Scientist: The target is a DUF2129 domain-containing protein from Staphylococcaceae, possibly just one domain of it. The site is a tyrosine-rich surface of beta strands and neighbouring loops, and the binder is a nanobody.

The target sequence is: MLEKRIGIYIYFKQNKFIRQLKRYGHLIYVNKEKKYLLLYIYESDLPQTIEALNALKYVNDVLVSEYPNIKREYGTENFEPKDYRVI

The starting nanobody is: QVQLVESGGGLVQAGGSLRLSCAASGSISSANNMGWYRQAPGKQRELVAAIVGKSILLYADSVKGRFTISRDNAKNTVYLQMNSLKPGDTAVYYCNLEAFYYFDVADYWGQGTQVTVSS

Predicted structure:
């Protein structure tokens, strides 16, 4: 039973929140100047982890790593309307 | 593997404007941050502005309201519009790209472009 891990990039408002955020997964990397960190989490934990992180007022954004083969929504699912960053 | 080419620096009088460009070439992860740092003689290099994640803009307090960062994804190019320039903005400006791969973050720097603001 091999469970895939997936990277998530968490962008936060202030560096003091790193301590709280690192508990959501396995901390890989922190950039204090650009206020983000990288966690690896099990893919099965992704939905609830993303929901929990997006509920935090000090989290600006959460991006899921493109590799390895990040599960993508296909078909008619809409992208957020962001000019020229996502097609 | 990734090359960054800055342009647009030069000499300008205080109150003037410059627009810096940084074109990225090579094989780049689509998950990346791009931005600008600067370093004046005898000072540490400092973050000026960055586009991180999909749409998060970061600015140093000293440039907020005067500088605007933008990105042209079709050209893999980031721009820094610098208005109301002050002598304190004199520095070498470096383009930076953080590319996110598997279990690694690759850090790329341009050669730098001189910005000189005369009083």
């Amino acid at each position: 039973m091999l469970e895939k891990r997936i990277g998530i990039y968490i962008y936060f408002k202030q560096n003091k929140f790193i301590r709280q955020l690192k508990r959501y997964g396995h901390l890989i990397y922190v950039n204090k100047e650009k206020k983000y960190l990288l966690l690896y989490i099990y893919e099965s934990d992704l939905p609830q982890t993303i929901e929990a992180l997006n509920a935090l007022k000090y989290v600006n954004d959460v991006l899921v790593s493109e590799y390895p083969n990040i599960k993508r929504e296909y078909g008619t699912e809409n992208f957020e309307p962001k000019d020229y960053r996502v097609i | 593997q990734v090359q960054l080419v800055e342009s647009g620096g030069g000499l300008v009088q205080a109150g003037g404007s410059l627009r810096l460009s940084c074109a990225a070439s090579g094989s780049i992860s689509s998950a990346n941050n791009m931005g600008w740092y600067r370093q004046a003689p005898g000072k540490q290099r400092e973050l000026v502005a960055a586009i991180v994640g999909k749409s998060i803009l970061l600015y140093a307090d000293s440039v907020k309201g005067r500088f605007t960062i933008s990105r042209d994804n079709a050209k893999n190019t980031v721009y820094l519009q610098m208005n109301s320039l002050k002598p304190g903005d004199t520095a070498v400006y470096y383009c930076n790209l953080e590319a996110f791969y598997y279990f690694d973050v690759a850090d790329y720097w341009g050669q730098g472009t001189q910005v000189t603001v005369s009083s």

Colleague: Every structure and every effect on binding here is a computer prediction, not a measurement. Numbering runs sequentially along each chain, without an antibody scheme. All mutations are in the binder, whose three binding loops are CDR1, CDR2 and CDR3.

Scientist: Round 1 is Asn33→Ile + Tyr102→Val + Val105→Trp, spanning CDR1 and CDR3. What do the original residues touch?

Colleague: The starting design has no reliable placement on the target, so its contacts are unknown. Predicted affinity falls with these mutations. The variant cannot be placed either, leaving no structural explanation, and the start remains the running best.

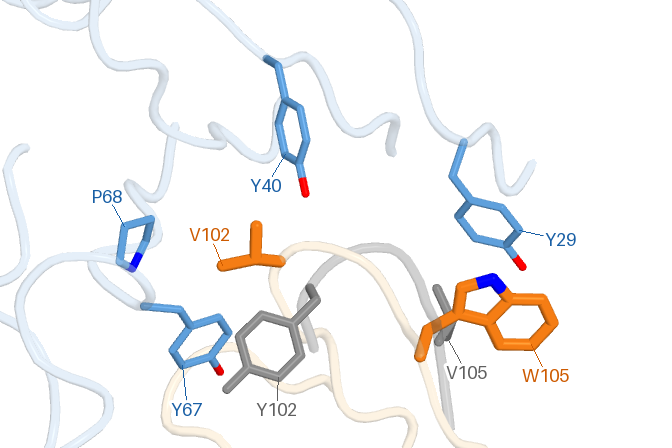
Tyr102→Val + Val105→Trp near target Tyr29, Tyr40 and Tyr67, with the old binder overlaid on the new pose, old side chains gray, new ones orange and target residues blue. Throughout, dashed lines are the polar contacts of just the one model drawn; the description keeps to bonds found in a majority of the models.

Scientist: Round 2 adds a hydroxyl in CDR3 with Phe100→Tyr. What happens?

Colleague: Predicted affinity is about the same. The binding arrangement remains uncertain, and the mutation is not kept.

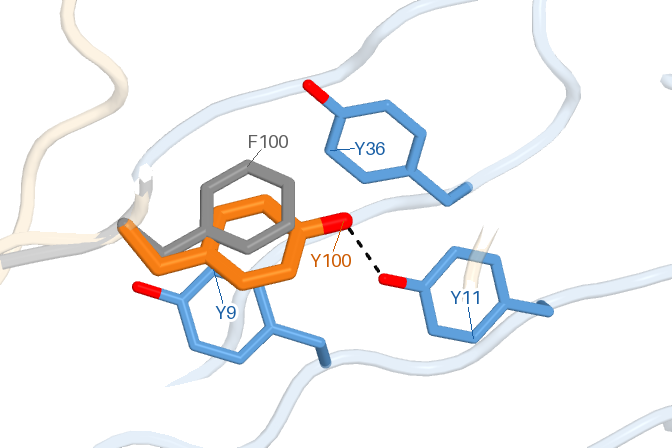
Phe100→Tyr overlaid near target Tyr9, Tyr11 and Tyr36.

Scientist: And the larger ring next door in round 3, Tyr101→Trp?

Colleague: Predicted affinity hardly moves. The extra aromatic surface brings no dependable pose, so binder Tyr101 stays.

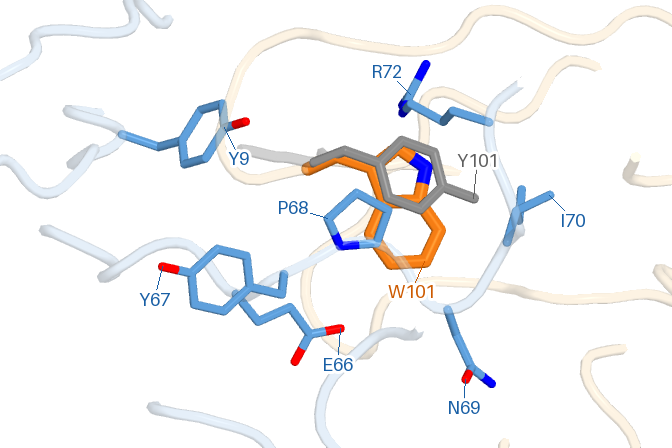
Tyr101→Trp overlaid near target Tyr9, Tyr67 and Arg72.

Scientist: Round 4 combines Ile56→Leu + Asn96→Ile + Phe100→Tyr, across CDR2 and CDR3.

Colleague: Predicted affinity is lower, still without trustworthy contacts, and the set is dropped. Since Phe100→Tyr alone is neutral, the cost probably comes from the other mutations or from the combination.

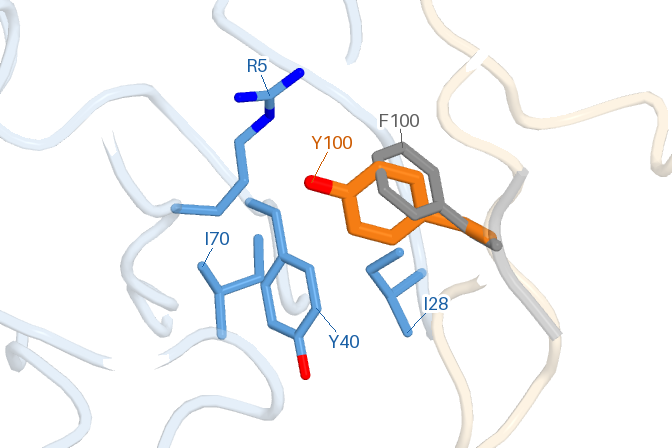
Phe100→Tyr overlaid near target Arg5, Ile28 and Tyr40.

Scientist: What about Gly53→Ile + Leu58→Trp in round 5?

Colleague: Both add bulk to CDR2, and predicted affinity falls. Crowding or lost glycine flexibility is conceivable, but there is no reliable pose to check against. Neither is kept.

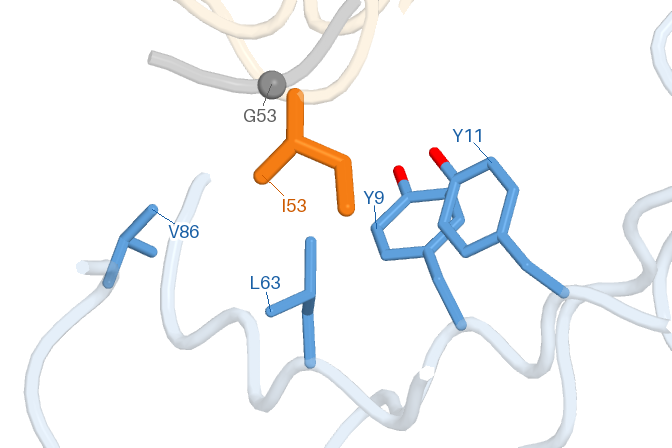
Gly53→Ile overlaid near target Tyr9, Tyr11 and Leu63.

Scientist: Round 6 changes CDR3 with Asn96→Val + Tyr102→His.

Colleague: Predicted affinity is lower than for the start, which remains the running best. With the placement unresolved, I cannot say which mutation is responsible.

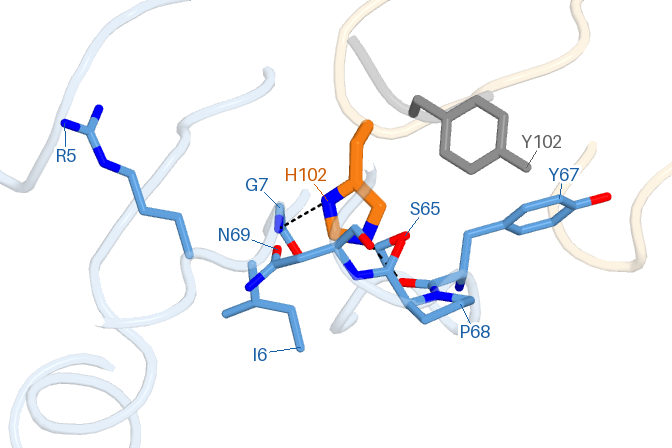
Tyr102→His overlaid near target Arg5, Ser65 and Tyr67.

Scientist: Round 7 is Ala31→Ile, in CDR1. How does that fare?

Colleague: Predicted affinity rises, making this the running best. The binder now has a well-defined pose, with its Ile31 resting against target Tyr9 and Leu63. The larger, branched side chain probably covers a hydrophobic patch that alanine's methyl cannot fill.

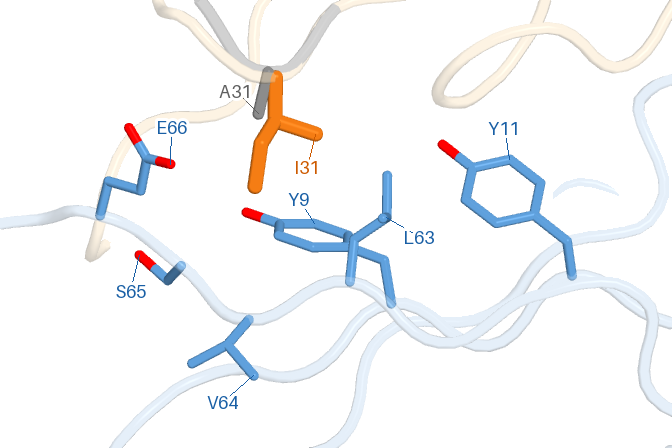
Ala31→Ile overlaid near target Tyr9, Tyr11 and Leu63.

Scientist: Round 8 is Tyr101→Leu. What is that tyrosine doing?

Colleague: It only grazes target Tyr9, and with leucine the predicted affinity is essentially unchanged. Binder Leu101 makes a backbone hydrogen bond to target Tyr9, which needs no particular side chain. The ring seems dispensable at this stage, but the mutation is not carried forward.

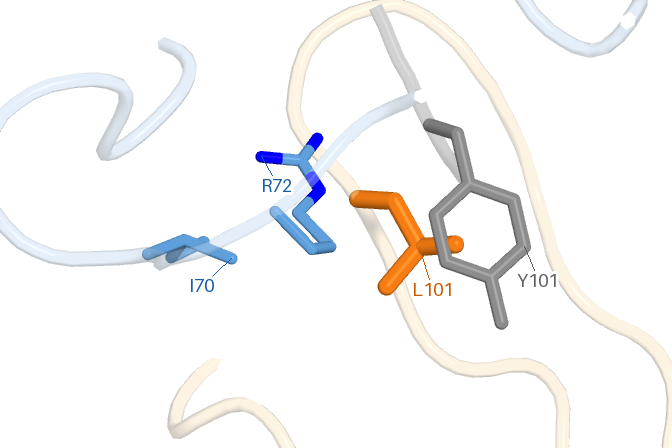
Tyr101→Leu with target Ile70 and Arg72.

Scientist: Round 9 touches all three loops: Ile31→Val + Val52→Asp + Phe103→Ser.

Colleague: Beforehand, binder Ile31 contacts target Tyr9 and Leu63, binder Val52 lies against target Tyr11 and Lys34, and binder Phe103 brushes target Tyr40. Predicted affinity falls and the pose becomes uncertain, so the running best stands. Each mutation removes hydrophobic surface, a plausible cause, though their effects cannot be separated.

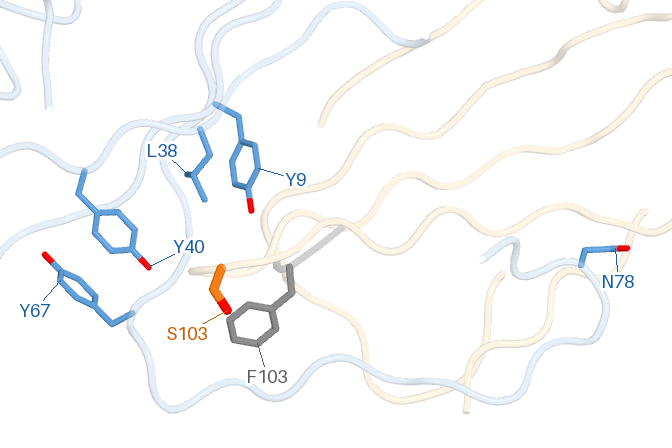
Phe103→Ser with target Tyr9, Leu38, Tyr40 and Tyr67.

Scientist: What does Phe100→Leu do in round 10?

Colleague: The phenylalanine sits against target Tyr9 and Tyr36. Predicted affinity is higher with leucine, which joins the running best. It keeps both partners, while binder Tyr102 gains contact with target Gly7 and Tyr40. A smaller hydrophobic residue may let the neighbouring part of CDR3 settle more closely.

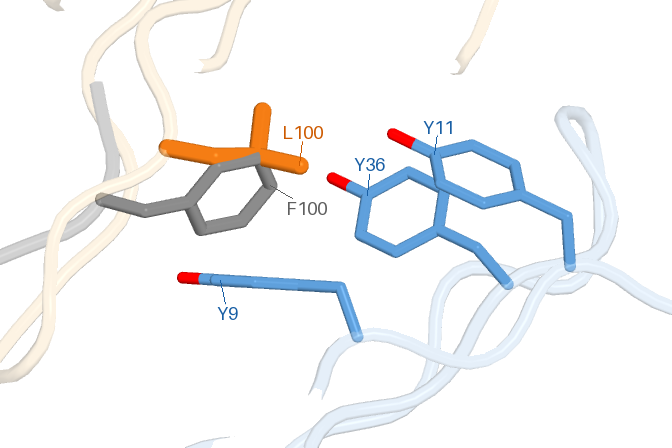
Phe100→Leu with target Tyr9, Tyr11 and Tyr36.

Scientist: Round 11 is Val52→Trp + Glu98→Gln + Phe103→Met. What do those positions touch?

Colleague: Binder Val52 still meets target Tyr11 and Lys34, and binder Phe103 now leans on target Tyr67. In CDR3, Glu98 hydrogen-bonds to target Asn31 and Tyr36 and forms a salt bridge with target Lys34. Predicted affinity falls sharply, no reliable pose remains, and the set is discarded. Glutamine lacks the charge for that bridge, and tryptophan may overfill valine's space, but no single cause is isolated.

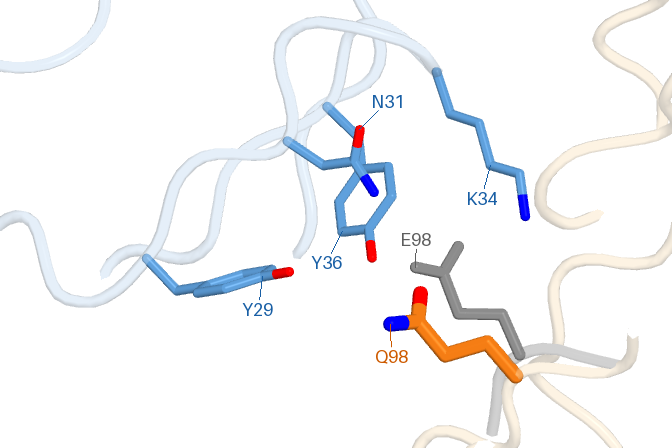
Glu98→Gln, laid onto the earlier pose, with target Asn31, Lys34 and Tyr36.

Scientist: Round 12 alters CDR2 with Lys54→Arg + Ser55→Gly.

Colleague: Binder Lys54 touches target Asp61 and makes a backbone hydrogen bond to it, while binder Ser55 has no consistent partner. Predicted affinity rises, and both mutations are kept. The arginine forms a salt bridge with target Asp61 and lies against target Leu63; the glycine makes no lasting contact. Arginine's broad charged group probably reaches the carboxylate better, although glycine could help by loosening the loop.

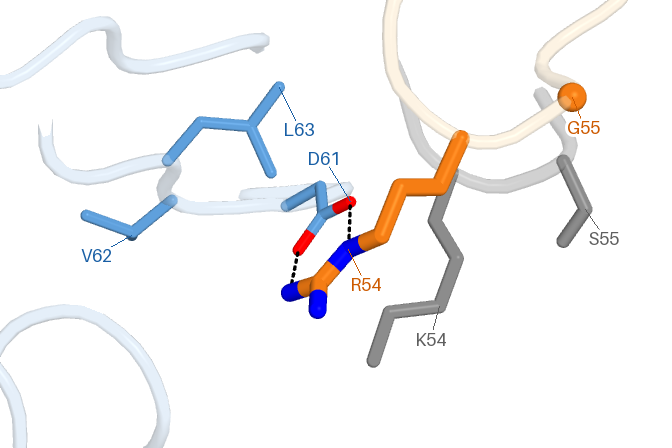
Lys54→Arg + Ser55→Gly with target Asp61, Val62 and Leu63.

Scientist: Round 13 tries Leu100→Phe in this new background.

Colleague: The leucine contacts target Tyr9 and Tyr36. With phenylalanine restored, predicted affinity is lower, so leucine stays. The ring touches the same tyrosines, but binder Tyr102 loses target Arg5 and Ile6. Binder Ile31 trades target Leu63 for Tyr9, and binder Ser30 gains a hydrogen bond to target Glu66. The cost seems to lie in how the ring repositions the surrounding loops.

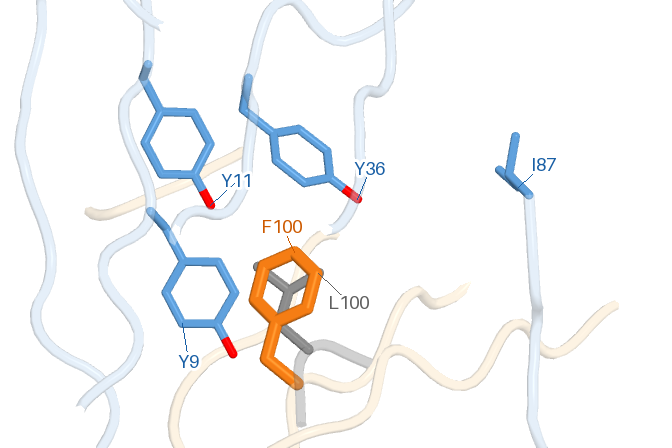
Leu100→Phe with target Tyr9, Tyr11 and Tyr36.

Scientist: And Arg54→Lys + Leu100→Phe in round 14?

Colleague: The arginine engages target Asp61 and Leu63, and the leucine target Tyr9 and Tyr36. Predicted affinity is far lower, so neither mutation is kept. The pose shifts, and phenylalanine retains the tyrosine contacts. Lysine still touches both of arginine's partners, but a backbone hydrogen bond replaces the salt bridge. The loss exceeds that from Leu100→Phe alone, suggesting that arginine's shape matters as well as its charge.

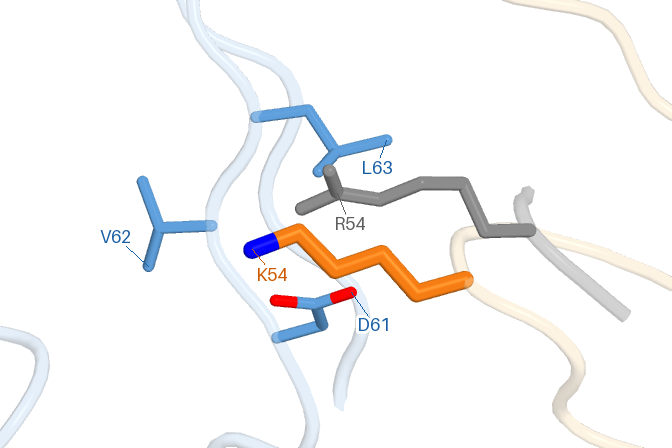
Arg54→Lys with target Asp61, Val62 and Leu63.

Scientist: Round 15 pairs Ile56→Val + Tyr101→Asp.

Colleague: Binder Ile56 rests on target Tyr11 and Asn60, and binder Tyr101 makes backbone hydrogen bonds to target Tyr9 and Ser65. Predicted affinity falls steeply, leaving the running best unchanged. Valine only skims target Asn60, and aspartate keeps just the bond to target Tyr9. A new hydrogen bond from binder Arg54 to the backbone of target Val62 does not compensate. Lost packing, the cost of partly burying a charge, or both could be responsible.

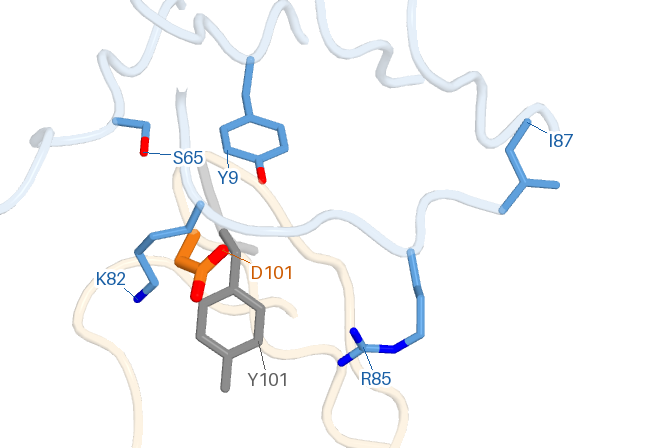
Tyr101→Asp with target Tyr9, Ser65, Lys82 and Arg85.

Scientist: What about Arg54→Asp alone, in round 16?

Colleague: This replaces the side chain that bridges to target Asp61 and covers target Leu63. Predicted affinity is much lower, and the binder can no longer be placed with confidence. Aspartate is probably too short for the packing and repelled by the target's carboxylate. Arginine stays.

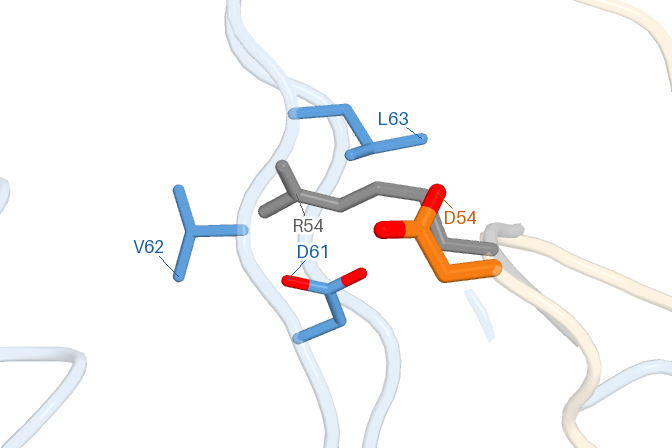
Arg54→Asp, laid onto the earlier pose, with target Asp61, Val62 and Leu63.

Scientist: Round 17 is Ser29→Pro + Leu57→Thr + Tyr102→Gly, one in each loop.

Colleague: Binder Ser29 and Leu57 have no persistent contacts. Binder Tyr102 lies against target Arg5, Ile6, Tyr67 and Pro68, hydrogen-bonds to that arginine's backbone, and uses its own backbone to bond with target Tyr40 and Ser65. Predicted affinity rises greatly, and all three mutations enter the running best.

The pose shifts. Binder Gly102 makes a backbone hydrogen bond to target Tyr9, the proline lightly touches target Tyr67, and the threonine has no regular partner. Binder Ser30, Ile31 and Tyr101 gain contacts with target Glu66, Tyr9 and Tyr67, respectively. Binder Tyr101 gives up its bond to target Tyr9, and binder Leu47 and Glu98 lose packing against target Lys34. Glycine may let CDR3 reseat while proline stiffens CDR1, but the credit belongs to the set.

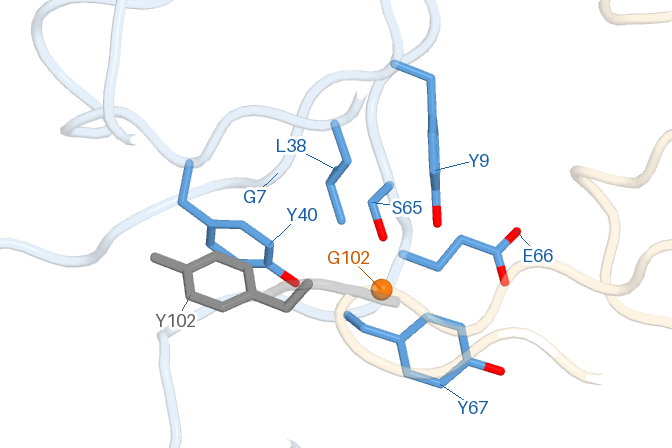
Tyr102→Gly with target Tyr9, Tyr40, Ser65 and Tyr67.

Scientist: Which design is best overall?

Colleague: That one, carrying Ser29→Pro + Ala31→Ile + Lys54→Arg + Ser55→Gly + Leu57→Thr + Phe100→Leu + Tyr102→Gly. Its predicted affinity is far higher than the start's, and its interface is modelled with confidence.

Its sequence is: QVQLVESGGGLVQAGGSLRLSCAASGSIPSINNMGWYRQAPGKQRELVAAIVGRGITLYADSVKGRFTISRDNAKNTVYLQMNSLKPGDTAVYYCNLEALYGFDVADYWGQGTQVTVSS

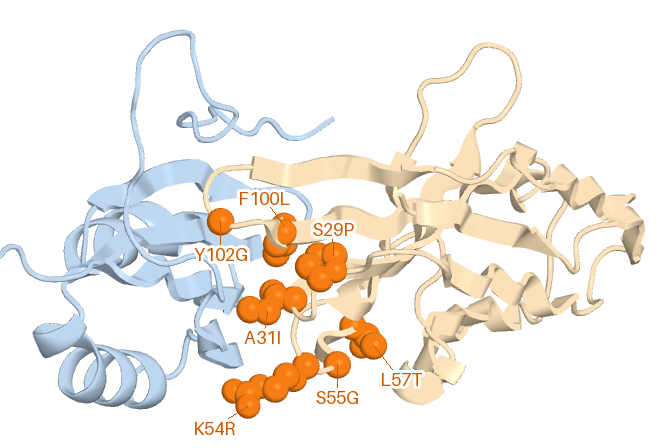
The whole final complex, with the target pale blue, the binder pale orange and side chains that differ from the start as orange spheres.

Scientist: So what does this target want from a binder?

Colleague: The predictions most clearly favor three binder residues: Ile31 against target Tyr9 and Leu63, Leu100 against target Tyr9 and Tyr36, and Arg54 pairing with target Asp61. That means medium-sized aliphatic side chains on the tyrosines, and a long, positively charged one at the acidic spot.

Other modelled contacts are not tested individually. Binder Val52 and Ile56 cover target Tyr11, which hydrogen-bonds with binder Asn33. Binder Phe103 meets target Ile28, Tyr40 and Phe79, and binder Val105 meets target Tyr29. In the polar region, binder Glu98 engages target Asn31, Lys34 and Tyr36, binder Asn96 bonds to the same lysine, and the nanobody's framework Tyr37 bonds to target Glu33. Glycine at binder position 102 is favored together with Pro29 and Thr57, so even a side chain with many contacts can be replaceable.

The predictions argue against aspartate or lysine at binder position 54, phenylalanine at 100 and alanine at 31. With less certainty about the cause, they also disfavor combinations that shrink the hydrophobic contacts while adding aspartate, or that enlarge position 52 while removing the charge at 98.